The starting design is a 92-residue helical minibinder that lays helices 1 and 3 against its target, the bacterial sulfurtransferase-like selenium metabolism protein YedF.

Target: MEKEKQSVVNITSDKMGRGDDDLGGILMQSFVNTLIKLDPIPSKIIFYNSAVTLCIESSPVVDSLKELENKGVELLICGTCADFFDIKDKIGAGTISNMYTILETLNSADRVITP

Starting design: NDPIAMKLIARSRRVIRRLYGITIDESDEEGMLDAFDELAESPSIYADYFANQYRMYRRYLRRKRGGSAEAEDEEESAAARAARRARRRLRQ

Modelled complex:
Amino acid sequence: MEKEKQSVVNITSDKMGRGDDDLGGILMQSFVNTLIKLDPIPSKIIFYNSAVTLCIESSPVVDSLKELENKGVELLICGTCADFFDIKDKIGAGTISNMYTILETLNSADRVITP
Amino acid sequence: NDPIAMKLIARSRRVIRRLYGITIDESDEEGMLDAFDELAESPSIYADYFANQYRMYRRYLRRKRGGSAEAEDEEESAAARAARRARRRLRQ
Repeated sequence: MEKEKQSVVNITSDKMGRGDDDLGGILMQSFVNTLIKLDPIPSKIIFYNSAVTLCIESSPVVDSLKELENKGVELLICGTCADFFDIKDKIGAGTISNMYTILETLNSADRVITP
Repeated sequence: NDPIAMKLIARSRRVIRRLYGITIDESDEEGMLDAFDELAESPSIYADYFANQYRMYRRYLRRKRGGSAEAEDEEESAAARAARRARRRLRQ
């Protein structure tokens, strides 16, 4: 069998794009919700900086992220970032990771999407 | 006591003002719920966003009020939401 392409989504902020922050928040929710519908879906999603706040139990997108996990998408959360935002006890979706694993994931990806 | 949720609520209030020209007082918790619910049921391209904000805001209020044993939110049925919106429209 041919090796499957590994698409990795690298989410670096709780807002999609630069410009208007309110629109950016709306767009990030749309982006996450739309990922559920992709075929093929990404193999992994990385969250660092303020993006880690998307993964908490109170997040408007937590149910969508859980659905992605249920579909086999691995959600990797920057541990330093989760500590900085004081949300380690509040994670609703995803697994605390580290910089080595995050960089290894990005370096070995066939495609990286950064929204 | 949930600064992330408070930031998202403030954003939602700004979005409603910017898209529809409506200002909802941040202390008007029922007005906020009704606005999110109504916009979530609209044919707008923003409906899914407001559906997410409705659920997030309900969780936020449950936690805020659930600092007491009396505050408990149950998932509200579609019929119950529609009835609440209809009652509100009759008062306007």

On binder helix 1, K7, R11, R14 and R18 face an acidic patch made of target D14, D20 and D22, while I4, L8 and V15 supply nonpolar contacts. Helix 3 covers target I26, Q29 and P60 and forms a salt bridge to target D63. Every structure and outcome here is predicted, with no binding measurements behind it. Mutations are always in the binder, and each variant is built on and compared with the current lead, initially the starting design.

The first variant combines R18→H, Y46→K and M56→H. R18 pairs with target D20 and D22, Y46 rests on target I26, and M56 on target P60. It ranks far worse, and no reliable binding pose emerges. Losing salt bridges while making two packing residues more polar could explain that.

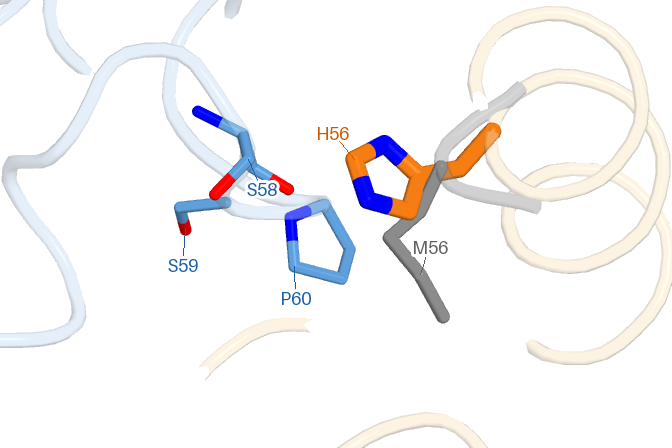
M56→H beside target S58, S59 and P60, with the old side chain gray, the new one orange and target residues blue. In every panel, a dashed line is a polar contact in that particular model; the description keeps to bonds found in a majority of the models.

Next come R14→K and R63→H. R14 lies against target D22 in a salt bridge, whereas R63 only grazes target S58. Predicted affinity is much lower, and the binder's placement is uncertain. Lysine keeps the charge, so arginine's broad guanidinium group may matter, though neither mutation is isolated.

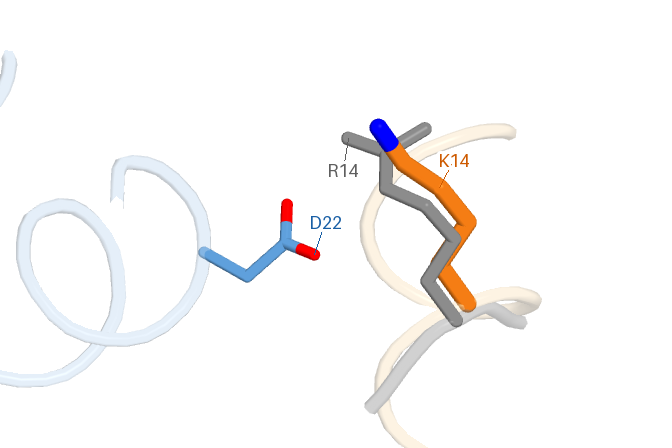
R14→K next to target D22.

D2→E, M56→A and R59→D alter a glancing contact with target S58, the packing on target P60 and the salt bridge to target D63. The variant is far inferior by the score and has no dependable pose. Alanine probably leaves the proline uncovered, and aspartate would face a like charge.

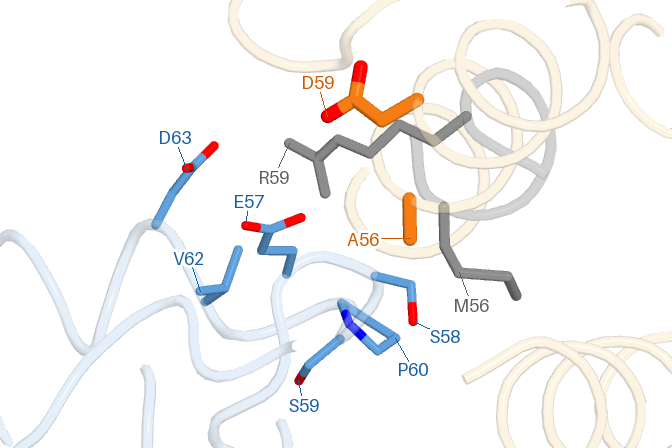
M56→A and R59→D with target E57, S58, S59, P60, V62 and D63.

Another variant carries K7→N, N52→Y and R59→V. K7 and R59 pair with target D14 and D63 respectively, while N52 hydrogen-bonds to target Q29 and touches target P60. The predicted effect is strongly negative. With no trustworthy pose, removing two salt-bridging side chains and adding bulk at position 52 are only candidate causes.

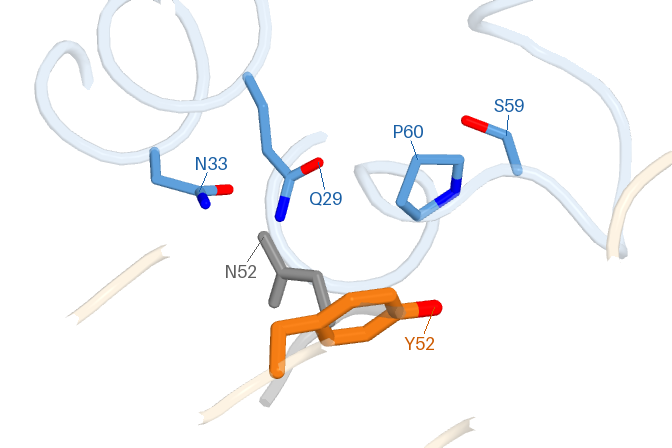
N52→Y among target Q29, N33, S59 and P60.

R14→H, Y49→A and Q53→Y replace a partner of target D22, a ring lying on target I26 and Q29, and a hydrogen-bond partner of that same glutamine. This ranks much worse, leaving the pose unresolved. Plausibly, histidine is too weakly charged and alanine too small for these sites.

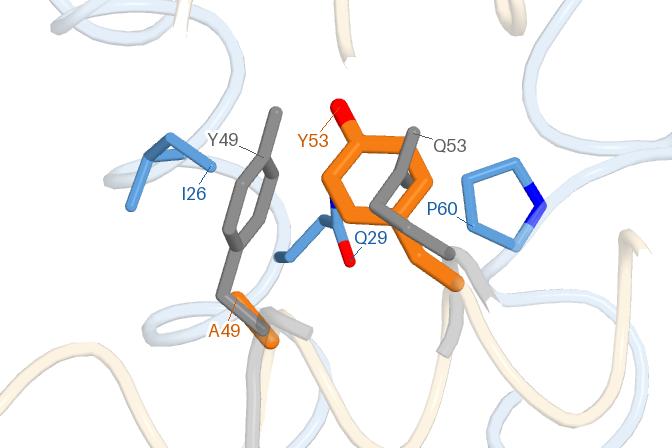
Q53→Y and Y49→A with target I26, Q29 and P60.

Now take K7→Y with V15→I. K7 pairs with target D14 but also sits near the positive target K15, and V15 touches target I26. Predicted affinity is higher, and this becomes the current lead. Y7 hydrogen-bonds to target D14, I15 reaches target D22 as well as I26, and binder R11 switches its salt bridge from target D22 to D14. Reduced charge repulsion and fuller packing may both contribute.

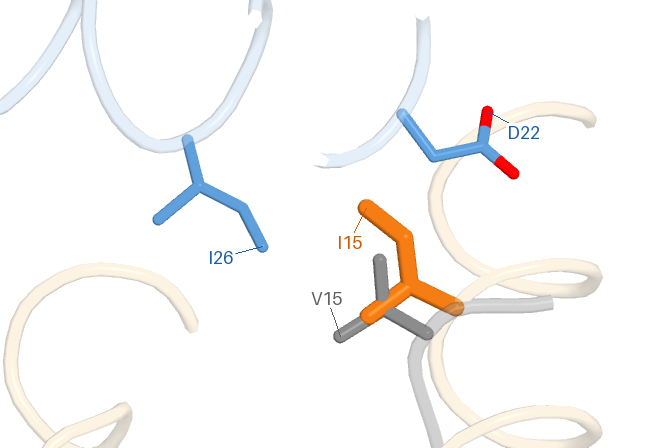
V15→I beside target D22 and I26.

On that background come I4→Y, R18→H and R55→D. I4 sits on target T53 and I56, R18 bridges target D20 and D22, and R55 brushes target D63. The modelled interface deteriorates sharply. Y4 keeps the isoleucine's partners, but H18 and D55 make no lasting contact, and binder D2 loses a hydrogen bond to target S58. The missing salt bridges and the new acid near target D63 are the likeliest causes.

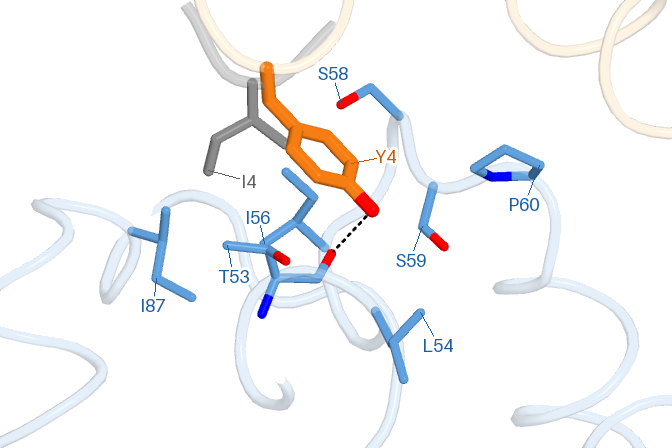
I4→Y with target T53, L54, I56, S58, S59, P60 and I87.

A5→Y and R14→K change a residue that skims target S58 and one that pairs with target D22. By the score, the result is far inferior. Yet Y5 packs against the serine and K14 keeps the salt bridge. Binder D2 loses its hydrogen bond to target S58 and binder R11 its contact with target G25, but these hardly explain so large a drop.

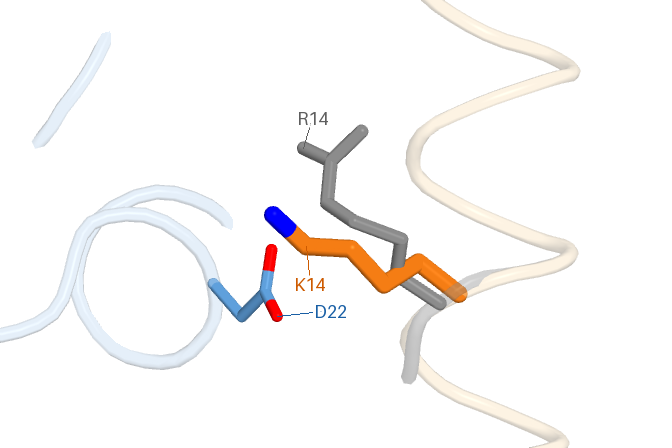
R14→K facing target D22.

R11→K is then paired with M56→L. In the current lead, R11 bridges to target D14 and lies on target G25, near target K15, while M56 covers target P60. Predicted affinity falls steeply, and the binder cannot be placed reliably. Both swaps are chemically conservative, so reach and shape may be at issue.

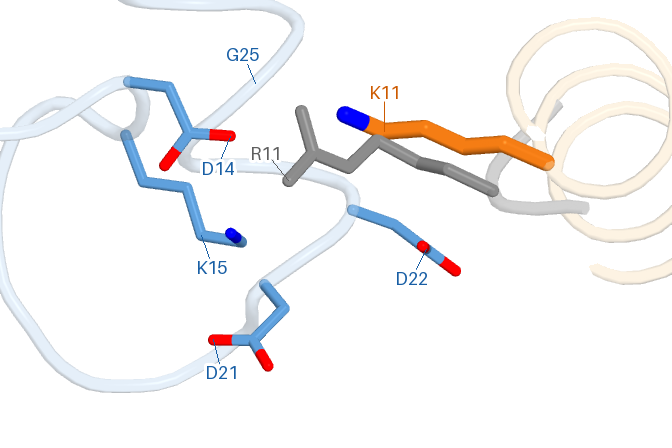
R11→K among target D14, K15, D21, D22 and G25.

Combining R11→K with R14→Y changes the arginines that pair with target D14 and D22. This ranks far worse, without a credible pose. Tyrosine cannot replace a salt bridge, which may loosen the hold on the acidic patch.

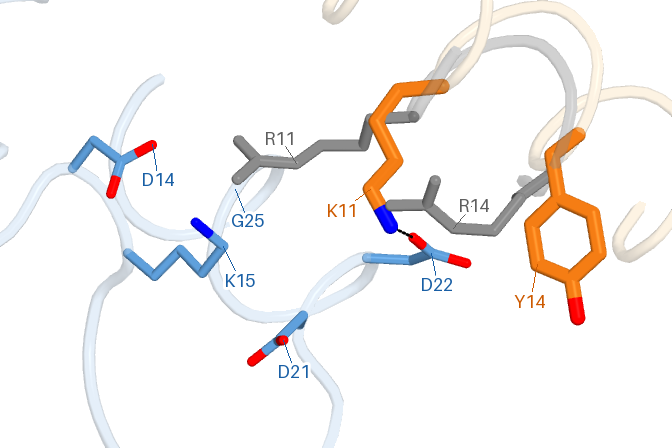
R11→K and R14→Y with target D14, K15, D21, D22 and G25.

D2→L and N52→R replace side chains that hydrogen-bond to target S58 and Q29 respectively. The predicted effect is large and negative, and the docking is unsettled. Leucine's side chain cannot hydrogen-bond, and arginine may be too long for the asparagine's place.

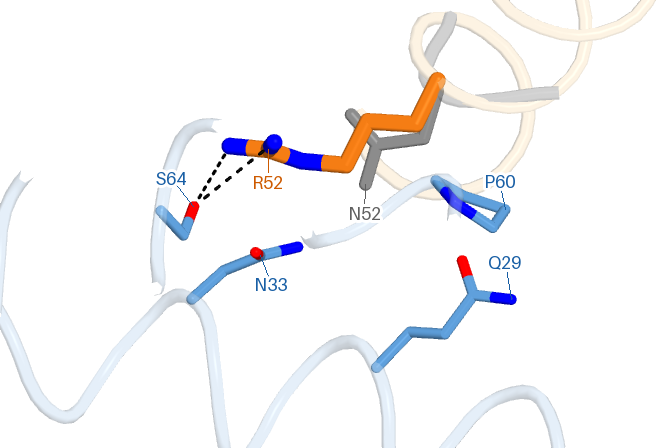
N52→R near target Q29, N33, P60 and S64.

The next set is R18→L, Y49→N and M56→L, at residues that meet target D20 and D22, target I26 and Q29, and target P60. It is much inferior by the score and yields no convincing pose. Giving up a charge pairing and an aromatic surface together is a reasonable explanation.

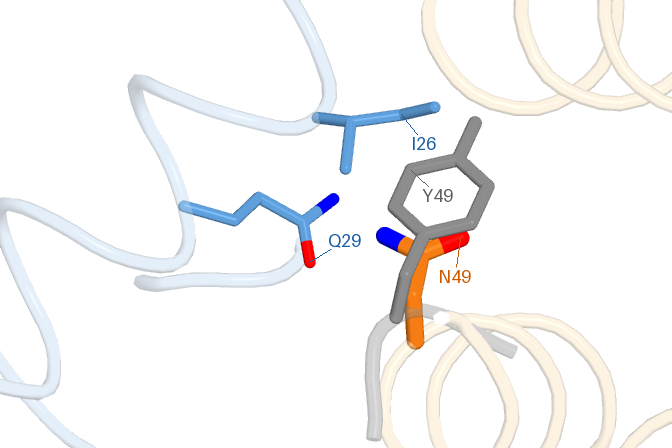
Y49→N with target I26 and Q29, the variant superimposed on the earlier design's pose.

With R14→W and Y49→L, the contacts in question are the salt bridge to target D22 and the ring over target I26 and Q29. Predicted affinity is far lower, with no clear arrangement of the complex. Tryptophan lacks the charge, and leucine may not reproduce tyrosine's flat surface.

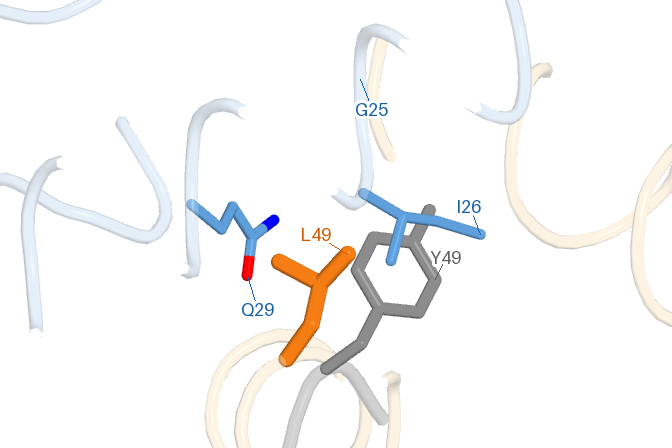
Y49→L with target G25, I26 and Q29, the variant overlaid on the earlier design's pose.

R11→K, Q53→D and R59→K act on the partners of target D14, of target Q29 and P60, and of target D63. The variant ranks much worse and gives no pose worth interpreting. The aspartate adds negative charge against an acidic target, and the lysines may pair less well than the arginines.

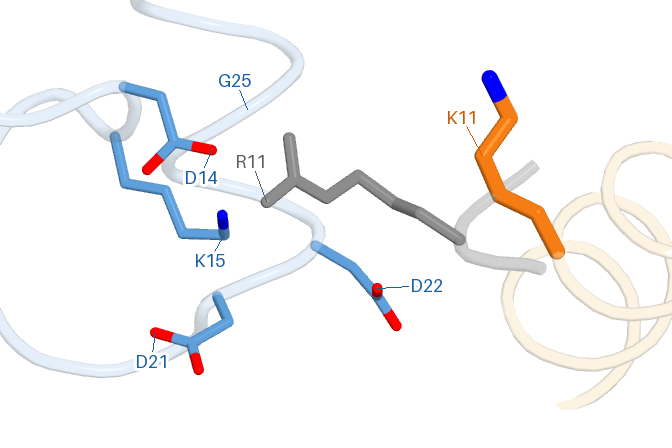
R11→K shown against target D14, K15, D21, D22 and G25.

Then come I4→Y, L8→Y and D48→E. I4 rests on target T53 and I56, L8 on target P60, and D48 has no consistent partner. The modelled interface improves, so all three mutations join the current lead. Y4 keeps the old contacts, extends to target F85 and I87, and hydrogen-bonds to the backbone of that phenylalanine. Y8 stays on the proline and adds a hydrogen bond to target T53, while E48 touches and hydrogen-bonds to target N33. Longer side chains with polar tips seem, together, to outweigh the loss of binder N52's bond to target Q29 and binder Q53's packing on target P60.

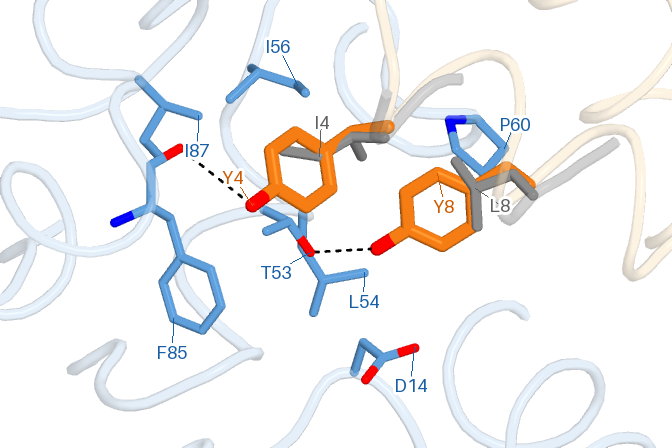
I4→Y and L8→Y with target D14, T53, L54, I56, P60, F85 and I87.

R11→Q, Y54→L and R63→K follow. R11 contacts target D14 and G25, Y54 has no regular target contact, and R63 grazes target E57 and S58. The ranking is essentially unchanged, and the current lead stays. Q11 only brushes target D22, G25 and Q29, L54 finds no partner, and K63 skims target E57. Binder Y4 and Y8 lose some contact, but new hydrogen bonds from binder Y7 to target K15 and binder N52 to target Q29 may compensate.

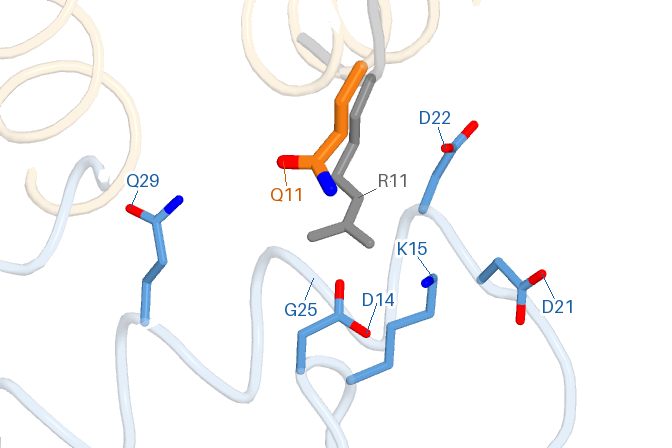
R11→Q among target D14, K15, D21, D22, G25 and Q29.

In A5→S, R59→L and R63→F, the old R59 pairs with target D63, while the other two lightly touch the target loop around S58. The predicted effect is strongly negative. S5 remains marginal, and neither L59 nor F63 holds a contact. The lost salt bridge is the most plausible cause.

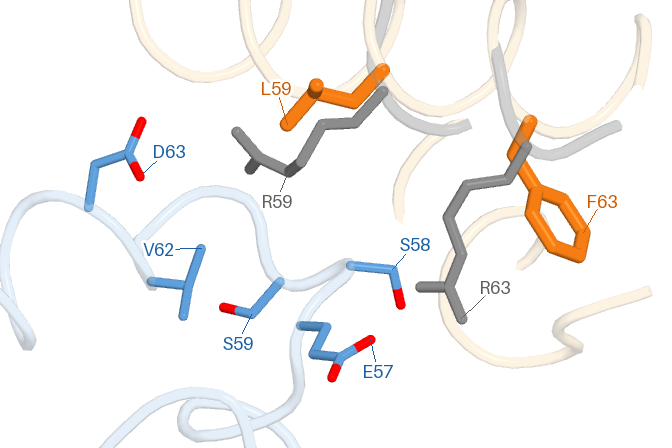
R59→L and R63→F with target E57, S58, S59, V62 and D63.

R11→Q returns alongside S12→A, replacing the partner of target D14 and G25 and a serine with no stable contact. Predicted affinity is lower. Q11 again makes only glancing contacts, A12 makes no steady ones, and binder Y8 again loses its hydrogen bond to target T53. This time binder R18 also loses its salt bridge to target D22, which may explain the difference from the other glutamine variant.

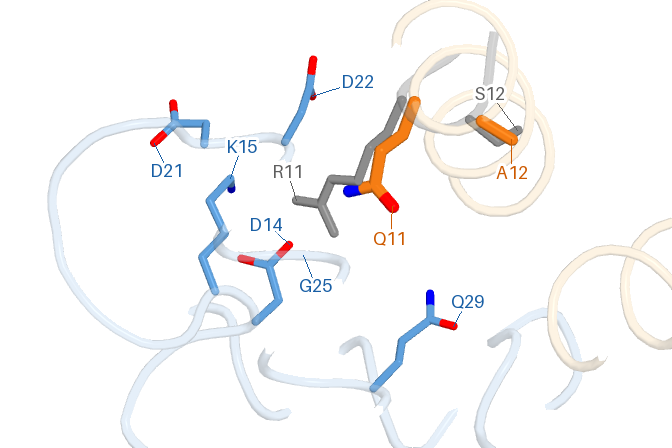
R11→Q and S12→A with target D14, K15, D21, D22, G25 and Q29.

Y8→R and L33→E change the tyrosine spanning target T53 and P60 and a helix 2 leucine with no persistent target contact. The variant ranks far worse, and its pose is uncertain. Arginine may suit the proline poorly, or glutamate may disturb the binder's own fold.

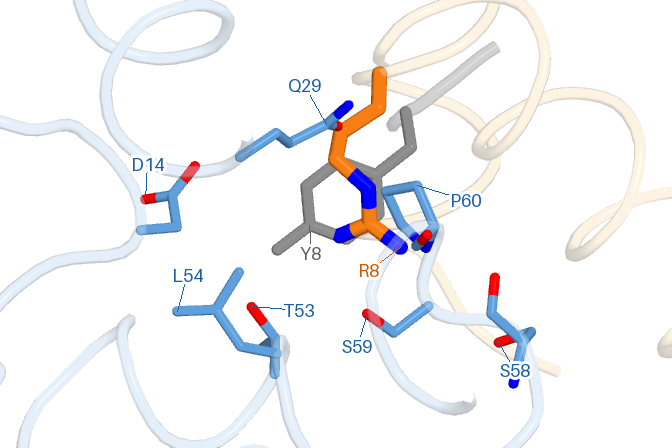
Y8→R with target D14, Q29, T53, L54, S58, S59 and P60, the variant placed on the earlier design's pose.

The best design overall carries I4→Y, K7→Y, L8→Y, V15→I and D48→E. It ranks far better than the start, and its interface is predicted with confidence.

Final design: NDPYAMYYIARSRRIIRRLYGITIDESDEEGMLDAFDELAESPSIYAEYFANQYRMYRRYLRRKRGGSAEAEDEEESAAARAARRARRRLRQ

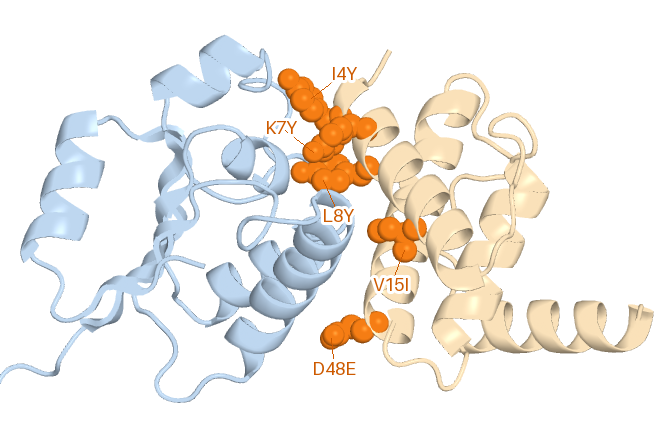
The whole final complex, with the target pale blue, the binder pale orange and side chains that differ from the start as orange spheres.

For this target, the predictions favor side chains that both pack and hydrogen-bond: tyrosine at binder position 4 against target T53, I56, F85 and I87, tyrosine at 7 against target D14, tyrosine at 8 across target T53 and P60, and glutamate at 48 against target N33. They also favor nonpolar cover for target I26, from binder I15, Y46 and Y49, and for target P60, from binder M56 with a compact N52 nearby. Arginines at binder 14 and 18 serve the patch at target D20 and D22, and those at 55 and 59 pair with target D63. Because the mutations came in groups, each of these preferences is an inference.

The predictions argue against removing those arginines, shrinking binder Y49, enlarging N52 or replacing M56. Lysine is not a safe stand-in for arginine, since every variant with it at binder 11, 14 or 59 ranks far worse, although position 11 accepts glutamine in one combination. The favored binder keeps its arginines facing the target's aspartates and extends its packing with polar-tipped side chains around them.